A glutamate stands out on the helical surface where this nanobody binds: it is an exposed negative charge flanked by nonpolar side chains, and the binder meets it with a lysine. The surface belongs to holo-[acyl-carrier-protein] synthase from Bacillus, the enzyme that attaches the phosphopantetheine arm to acyl carrier protein.

Target, holo-[acyl-carrier-protein] synthase: MGIDIQSINEIESSIEKHGLKFLNKIFTSEEIAYCSNKHKPSQHFAARFSAKEAFLKALGTGIGSGFCLKDVVVLNKDSGEPYLTYCNQVNRVVIEKKLKAFVSLSHSLEYSIAQVILEHDLT

Starting nanobody: QVQLQESGGGLVQAGGSLRLSCAVSGITVSNAVMYWYRQAPGKQRELVAIILKSGEPQYADSAKGRFTISRDNTKNTVYLQMDNLKPEDTAVYYCNANRGLLGYWGQGTQVTVSS

Predicted complex (target, then binder):
Amino acid sequence: MGIDIQSINEIESSIEKHGLKFLNKIFTSEEIAYCSNKHKPSQHFAARFSAKEAFLKALGTGIGSGFCLKDVVVLNKDSGEPYLTYCNQVNRVVIEKKLKAFVSLSHSLEYSIAQVILEHDLT
Amino acid sequence: QVQLQESGGGLVQAGGSLRLSCAVSGITVSNAVMYWYRQAPGKQRELVAIILKSGEPQYADSAKGRFTISRDNTKNTVYLQMDNLKPEDTAVYYCNANRGLLGYWGQGTQVTVSS
């Protein structure tokens, strides 16, 4: 299991200072489009950042080291429920270890939080 | 109350140029990060250009070399100069401002590029 909390103001400050240099390092164009279309974009960016960090924490020491946050992708089902997809080396690890992830997001005025639970997909 | 109003869209032939304007009220454009987005029919809205509070412009790969974002602080207005337009640039173009934790959107202006 992994959990992460992010300051919404810190994420907003990074976007204000660095723009695409920050956004493109962390998020895919699909994630940028989704978050930017929201009433409070920085809140949604912070939640996705938290989910990516929580996933890497759930992988544990030594496995999550050196992975890029952009390779953990947060998408939404039509219901609005968040789920994870993966790119590159992260995707290979998820397939090799037969991992299934469950993610939950929440936020307040100042913080976004994410929890990720990993289990083996035995199906 | 913050308001953004885009103008300058229209029909143009491929290879042509347009200049979009975003007139802003309720906030000062130099105190916000200002964005241009576009949305083609059936596609997700995509980022085209940013101008940071510092005045630094940044561009998506699709816009580099053809589009120029700028601002006029005395008119409180942001511009998107679009050159060498292609049919693929056909979309509704939106101005967006982020100040604090809130995002503000204009109504959009239609750009249509004929072949």

Both chains are numbered sequentially as shown, so the nanobody numbers follow no antibody scheme. Every structure and every outcome here is the computed output of a prediction model; no binding has been measured in an assay.

The glutamate is the target's Glu16. In the starting design, the binder's Lys53 forms a salt bridge with it and Val33 rests against it. Nearby, the binder's Glu56 pairs with the target's Lys21, while Leu47, Ile50 and Gln58 gather around the target's Leu20. The side chain of Gln58 also hydrogen-bonds to the backbone of His18 and Leu20. The third binder loop, CDR3, covers the other half of the site: Gly100 and Leu101 reach the target's Glu12, Leu102 lies against His39 and Lys40, and Gly103 makes a backbone-to-backbone hydrogen bond with His39. From the framework, Tyr37, Arg45 and Trp105 meet the target's Ser36 and Asn37. This design is the first baseline.

## Variant 1: G103F

The substitution G103F, in CDR3, gives a much poorer predicted binder, and the baseline stays as it is. Gly103 bonds backbone to backbone with the target's His39. With phenylalanine there, the model no longer settles on a reliable placement, so no new contacts can be read. A likely reason is size: glycine has no side chain, and a large aromatic ring has to find room.

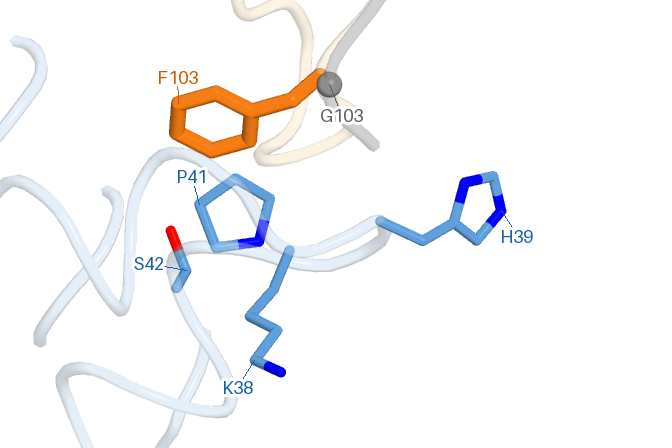
G103F laid onto the earlier design's pose, near the target's Lys38, His39, Pro41 and Ser42, with the old side chain in gray, the new one in orange and target residues in blue. Dashes in these pictures mark polar contacts in a single prediction; only those that persist from model to model count as bonds in the text.

## Variant 2: R99Y

Predicted affinity rises sharply with R99Y, in CDR3, and this variant becomes the baseline. The contacts do not explain the size of the gain. Arg99 only grazes the target's Glu12, and Tyr99 has no lasting contact with the target at all. Elsewhere, Ile50 now also rests against Gly19, while Leu101 gives up its contact with Ile8.

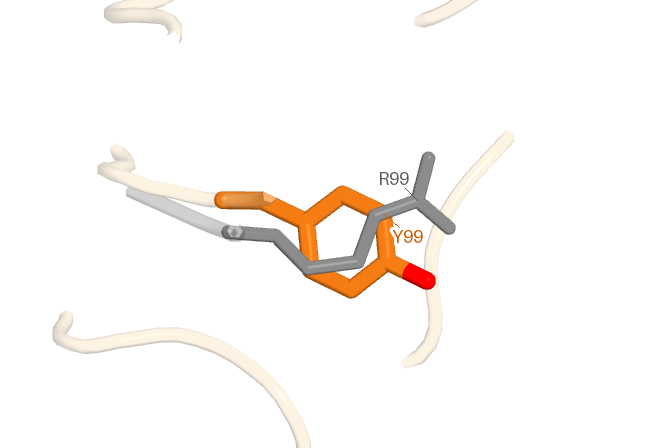
R99Y, with no target residue close enough to be drawn.

## Variant 3: L101Y

With L101Y, the design is expected to be a much weaker binder, so the baseline is kept. Leu101 sits in CDR3 against the target's Glu12. Tyr101 keeps the backbone hydrogen bond to Glu12, touches Asn9 as well, and adds a hydrogen bond to Asn9. The salt bridge between Glu56 and Lys21 also appears, yet Trp105 loses its contact with Asn37. New contacts do not rescue the prediction; perhaps the bulkier tyrosine fits only at its neighbors' expense.

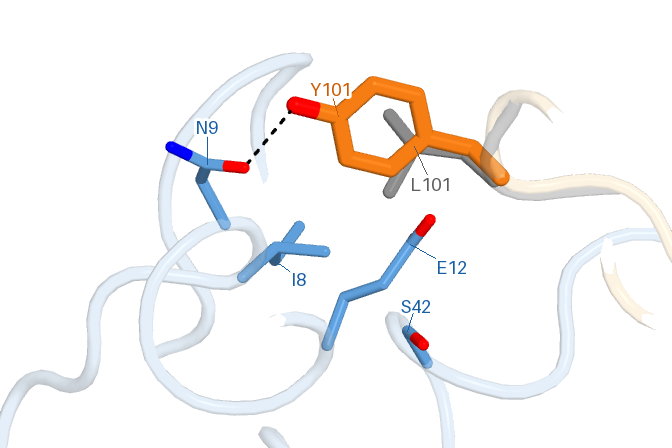
L101Y beside the target's Ile8, Asn9, Glu12 and Ser42.

## Variant 4: N98Y, L101I and G103Y

Three CDR3 substitutions, N98Y, L101I and G103Y, together make a much poorer predicted binder, and the baseline does not change. Before them, Asn98 lightly touches the target's Pro41, Leu101 lies on Glu12, and Gly103 holds its backbone bond with His39. Afterwards the model gives no dependable placement for any of the three. Two large tyrosines may crowd the loop, but the variant cannot say which substitution does the harm.

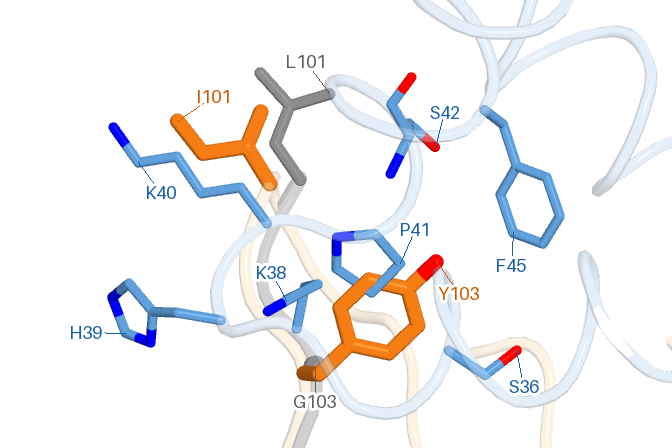
G103Y and L101I laid onto the earlier design's pose, near the target's Ser36, Lys38, His39, Lys40, Pro41, Ser42 and Phe45.

## Variant 5: G103M

Predicted affinity falls steeply with G103M, and the baseline stands. Methionine is flexible and nonpolar, unlike the rigid ring of phenylalanine, but it too leaves the model without a trustworthy pose in place of the glycine's backbone bond to the target's His39. The shared feature is a sizeable side chain where glycine has none, which is probably what costs the design.

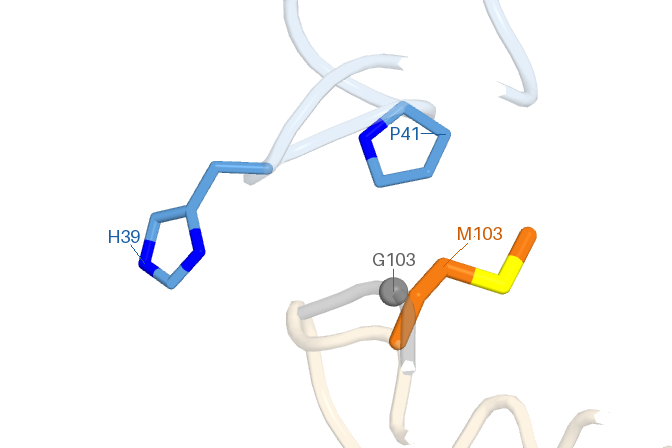
G103M near the target's His39 and Pro41.

## Variant 6: L52Q, N96L and L102S

The combination of L52Q in CDR2 with N96L and L102S in CDR3 is expected to be a much weaker binder; the baseline remains. Leu52 lightly touches a run of target residues from Ile15 to Gly19, Asn96 grazes Ser36, and Leu102 lies against His39 and Lys40. None of the replacements is placed reliably. Two of them trade a leucine for a polar side chain, which plausibly sacrifices nonpolar contact, though the three effects cannot be separated.

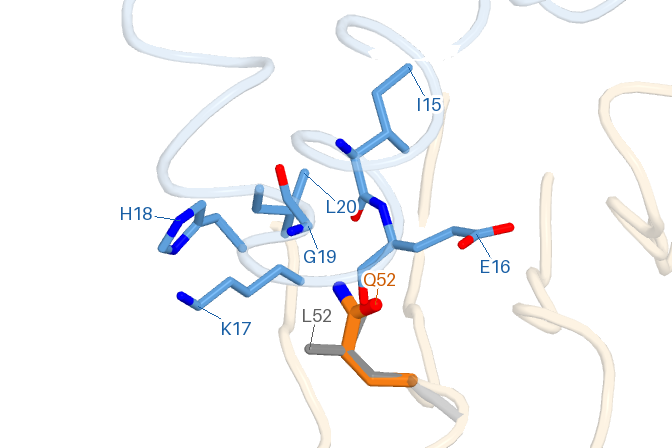
L52Q laid onto the earlier design's pose, near the target's Ile15, Glu16, Lys17, His18, Gly19 and Leu20.

## Variant 7: Y35F, L101M and L102K

Y35F in CDR1, joined by L101M and L102K in CDR3, yields a much poorer predicted binder, and the baseline carries on unchanged. Tyr35 brushes the target's Ile15; Phe35 has no lasting contact. Met101 keeps the backbone bond to Glu12 and touches both Ile8 and Glu12. Lys102 still meets His39 but no longer Lys40, perhaps because two positive charges repel. Glu56 gains its salt bridge with Lys21, while Ile50 loses Gly19. No single substitution can be blamed.

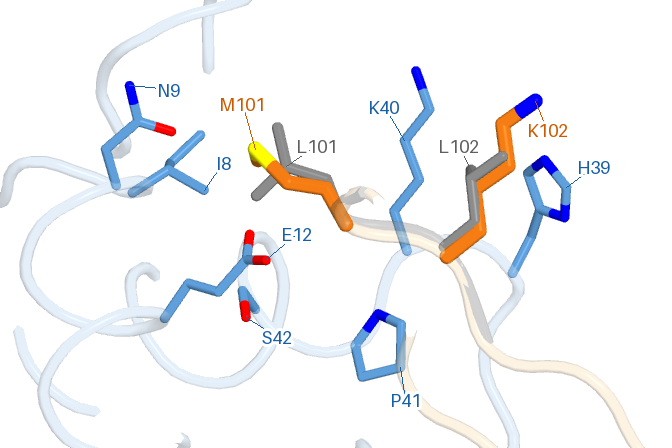
L101M and L102K near the target's Ile8, Asn9, Glu12, His39, Lys40, Pro41 and Ser42.

## Variant 8: G103S

G103S is a poorer predicted binder, by a plain margin rather than a very large one, and the baseline is retained. Ser103 preserves the backbone-to-backbone bond with the target's His39 and even touches Pro41. The losses are next door: Trp105 gives up both its hydrogen bond to the backbone of Ser36 and its contact with Asn37. Even a small side chain at 103 seems to disturb this neighbor.

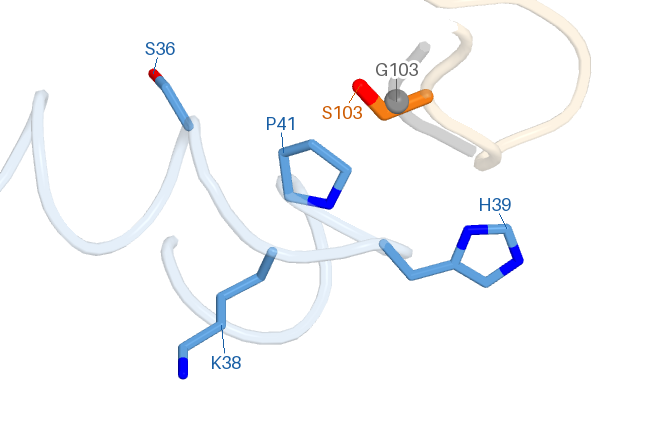
G103S near the target's Ser36, Lys38, His39 and Pro41.

## Variant 9: I50M, Q58V and G103I

Predicted affinity falls a long way when I50M and Q58V, both in CDR2, are combined with G103I in CDR3. The baseline is therefore not replaced. Ile50 and Gln58 both rest on the target's Gly19 and Leu20, and the glutamine side chain bonds to the backbone of His18 and Leu20. No reliable pose shows what follows. Valine's nonpolar side chain cannot form those hydrogen bonds, a probable cost, but the other two substitutions may contribute as well.

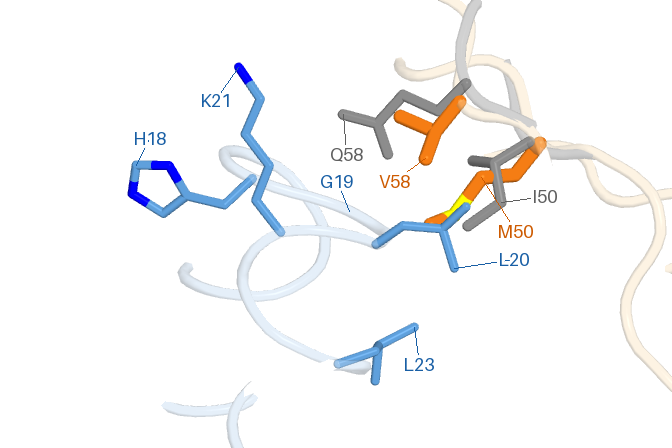
Q58V and I50M laid onto the earlier design's pose, near the target's His18, Gly19, Leu20, Lys21 and Leu23.

## Variant 10: Q58H

Q58H alone is expected to be a much weaker binder, which leaves the baseline in place. In CDR2, Gln58 both touches the target's Gly19 and Leu20 and hydrogen-bonds to the backbone of His18 and Leu20. Histidine is also polar, but the model finds no dependable pose for it. Its ring differs in size and shape from glutamine's slender chain, so it probably cannot replace the full set of contacts.

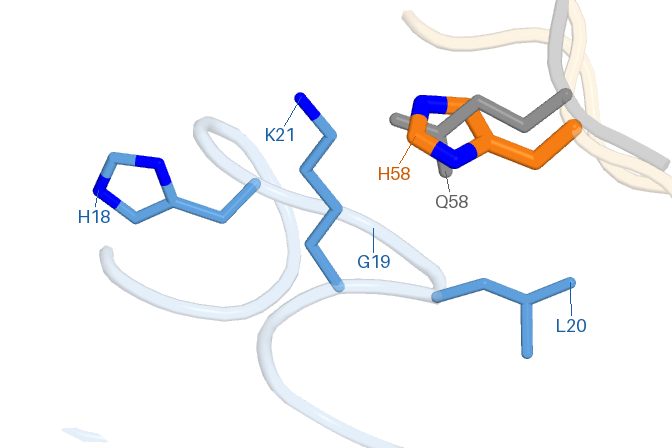
Q58H near the target's His18, Gly19, Leu20 and Lys21.

## Variant 11: Y35F, L52F and Y59F

Putting phenylalanine at three positions, through Y35F, L52F and Y59F, makes a much poorer predicted binder. The baseline holds. All three original residues touch the target only lightly: Tyr35 at Ile15, Leu52 along Ile15 to Gly19, and Tyr59 at Leu20. The variant has no trustworthy pose. Phe52 is bulkier than leucine and may not fit against the helix end, but its effect is not isolated from the loss of two tyrosine hydroxyls.

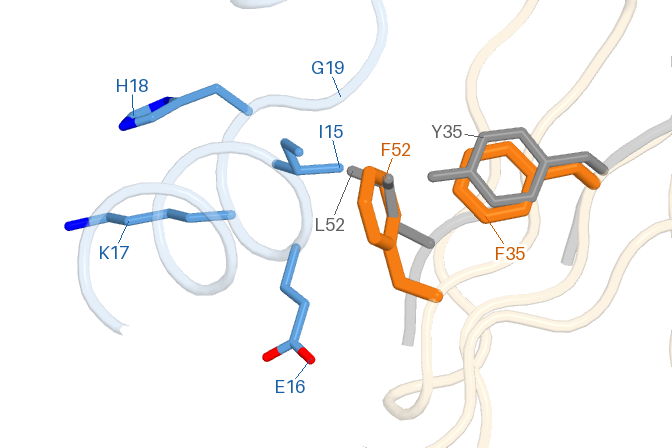
L52F and Y35F near the target's Ile15, Glu16, Lys17, His18 and Gly19.

## Variant 12: Y35R, Y59I and G103D

Y35R, Y59I and G103D together are predicted to bind much more weakly, and the baseline is not updated. Tyr35 and Tyr59 make light contact with the target's Ile15 and Leu20, and Gly103 bonds to His39 through its backbone. Their replacements are not placed reliably. A charged arginine beside nonpolar Ile15 looks unfavorable, though either of the other substitutions could matter as much.

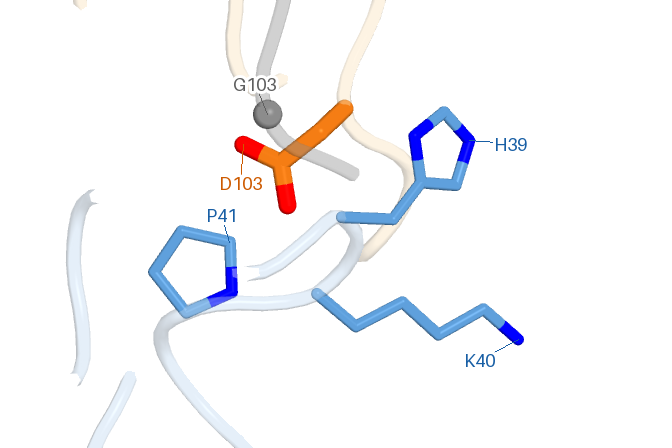
G103D near the target's His39, Lys40 and Pro41.

## Variant 13: G100N

G100N, in CDR3, is a better predicted binder, and it becomes the baseline. Gly100 has no lasting contact with the target in the design it replaces; Asn100 lightly touches Glu12. A polar side chain suits a charged neighbor, but so slight a contact accounts for the improvement only in part, if at all.

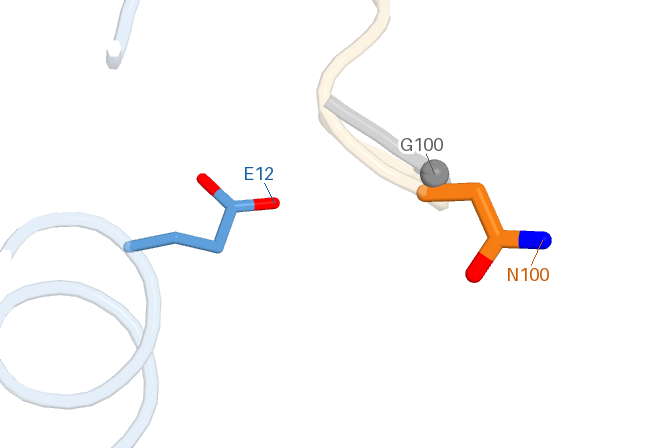
G100N near the target's Glu12.

## Variant 14: L52G

The single substitution L52G causes a large fall in predicted affinity, and the baseline stays put. Leu52 touches the target's Ile15, Glu16, Lys17, His18 and Gly19, each only lightly. Glycine removes the whole side chain, and the model loses its reliable pose. Several faint contacts may add up to something the design needs.

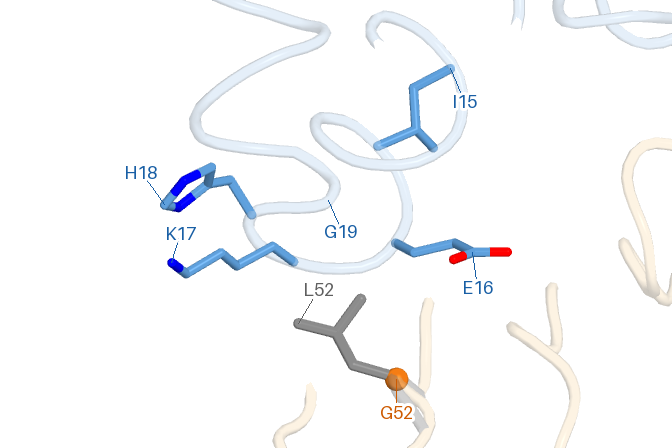
L52G laid onto the earlier design's pose, near the target's Ile15, Glu16, Lys17, His18 and Gly19.

## Variant 15: G103Q

G103Q is expected to be a much weaker binder, so the baseline is unaltered. On paper it gains contacts: Gln103 keeps the backbone-to-backbone bond with the target's His39, adds a side-chain bond to the backbone of Ser36, and touches Pro41, while Arg45 now rests on Asn37. Yet Ile50 loses Gly19, Leu101 loses its backbone bond to Glu12, and Trp105 loses its bond to the backbone of Ser36. The longer side chain probably displaces its surroundings.

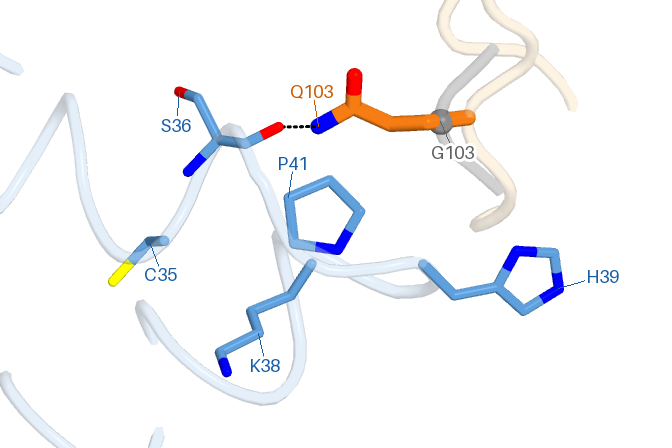
G103Q near the target's Cys35, Ser36, Lys38, His39 and Pro41.

## Variant 16: L102I

L102I leaves predicted affinity essentially unchanged, and the baseline is kept. Leu102 and Ile102 both lie against the target's His39 and Lys40. The two side chains are equally nonpolar and nearly the same size, which likely explains why the exchange matters so little.

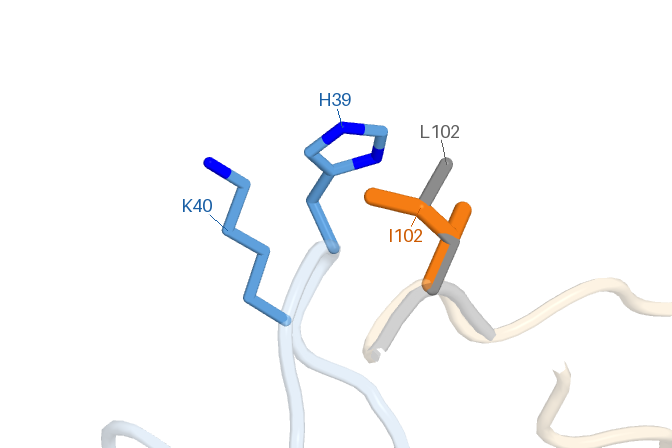
L102I near the target's His39 and Lys40.

## Variant 17: Y35F, Y59V and N98L

Predicted affinity rises with the set Y35F, Y59V and N98L, which becomes the new baseline. Phe35 makes light contact with the target's Ile15 and Leu23, and Val59 touches Leu20 as faintly as Tyr59 does. The clearest change is at 98: Asn98 only grazes Pro41, whereas Leu98 lies firmly against Glu12, Ile15 and Pro41. Asn100 also gains a backbone hydrogen bond to Glu12. Nonpolar leucine suits Ile15 and Pro41, a plausible source of the gain, but the three substitutions are not tested apart.

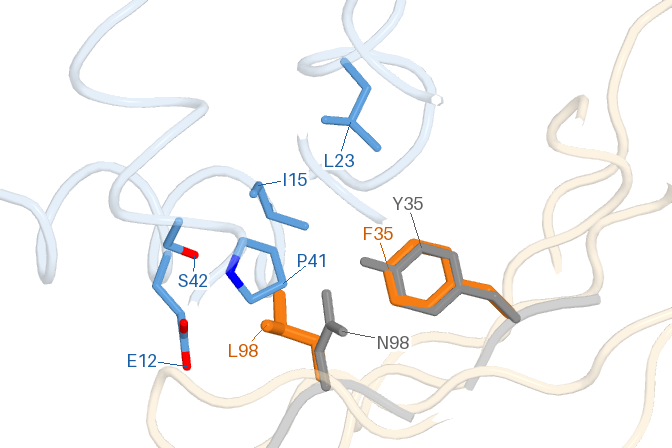
N98L and Y35F near the target's Glu12, Ile15, Leu23, Pro41 and Ser42.

## Variant 18: I50H

I50H, in CDR2, is a much poorer predicted binder, and the baseline remains. His50 still touches the target's Gly19 and Leu20 and adds a side-chain hydrogen bond to the backbone of Leu20; Arg45 also gains a bond to Asn37. Against this, Gln58 loses its contact with Gly19. A polar ring is probably a poor substitute for nonpolar isoleucine beside Leu20, even with the extra bond.

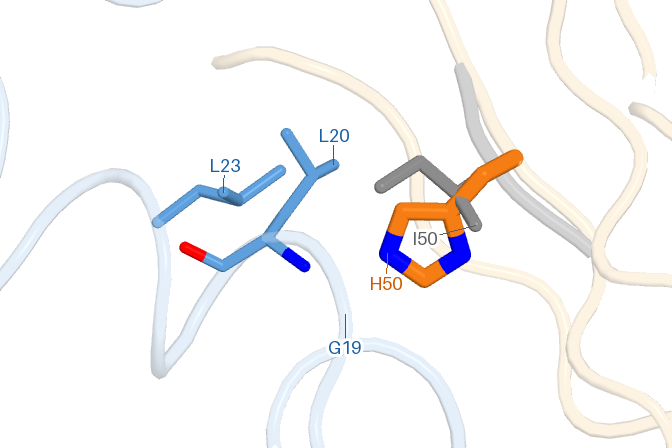
I50H near the target's Gly19, Leu20 and Leu23.

## The final design

The best design overall is the one reached with Y35F, Y59V and N98L, which also carries R99Y and G100N. It is a much better predicted binder than the starting nanobody.

Final nanobody: QVQLQESGGGLVQAGGSLRLSCAVSGITVSNAVMFWYRQAPGKQRELVAIILKSGEPQVADSAKGRFTISRDNTKNTVYLQMDNLKPEDTAVYYCNALYNLLGYWGQGTQVTVSS

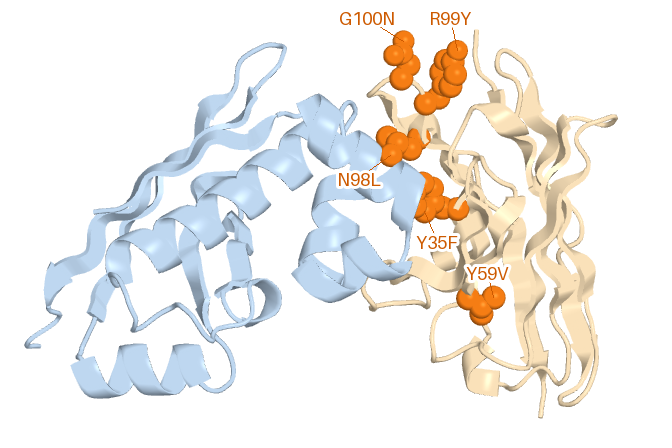
The whole final complex, with the target in pale blue, the binder in pale orange and the side chains that differ from the start as orange spheres.

## What this target wants from a binder

Around the target's Leu20, the predictions favor a nonpolar side chain at binder position 50 and glutamine at 58, whose side chain reaches the backbone of His18 and Leu20. Histidine fails at either position on its own. Leucine at 52 is worth keeping despite its light contacts: glycine alone is costly there, and glutamine and phenylalanine appear only in combinations that do poorly. The charge pairs of Lys53 with the target's Glu16 and Glu56 with its Lys21 look sensible to preserve, but they are never tested.

In CDR3, position 103 gives the most consistent lesson. Serine, phenylalanine, methionine and glutamine each weaken the prediction alone, and every combination that replaces this glycine does poorly too. Serine costs least, so the advice is to leave 103 without a side chain. Position 102 accepts leucine or isoleucine against His39 and Lys40; serine and lysine appear only in poor combinations. Leucine is the safest choice at 101, since tyrosine alone is harmful, while isoleucine and methionine are never isolated.

Tyrosine at 99 and asparagine at 100 are favored by single substitutions, though the contacts explain neither well. Leucine at 98 is promising against Ile15 and Pro41, but shares its credit with the changes at 35 and 59. Phenylalanine at 35 appears in both good and poor combinations, so its own effect stays open. Above all, extra contacts are not a reliable guide: several variants gain hydrogen bonds and are still predicted to bind less well.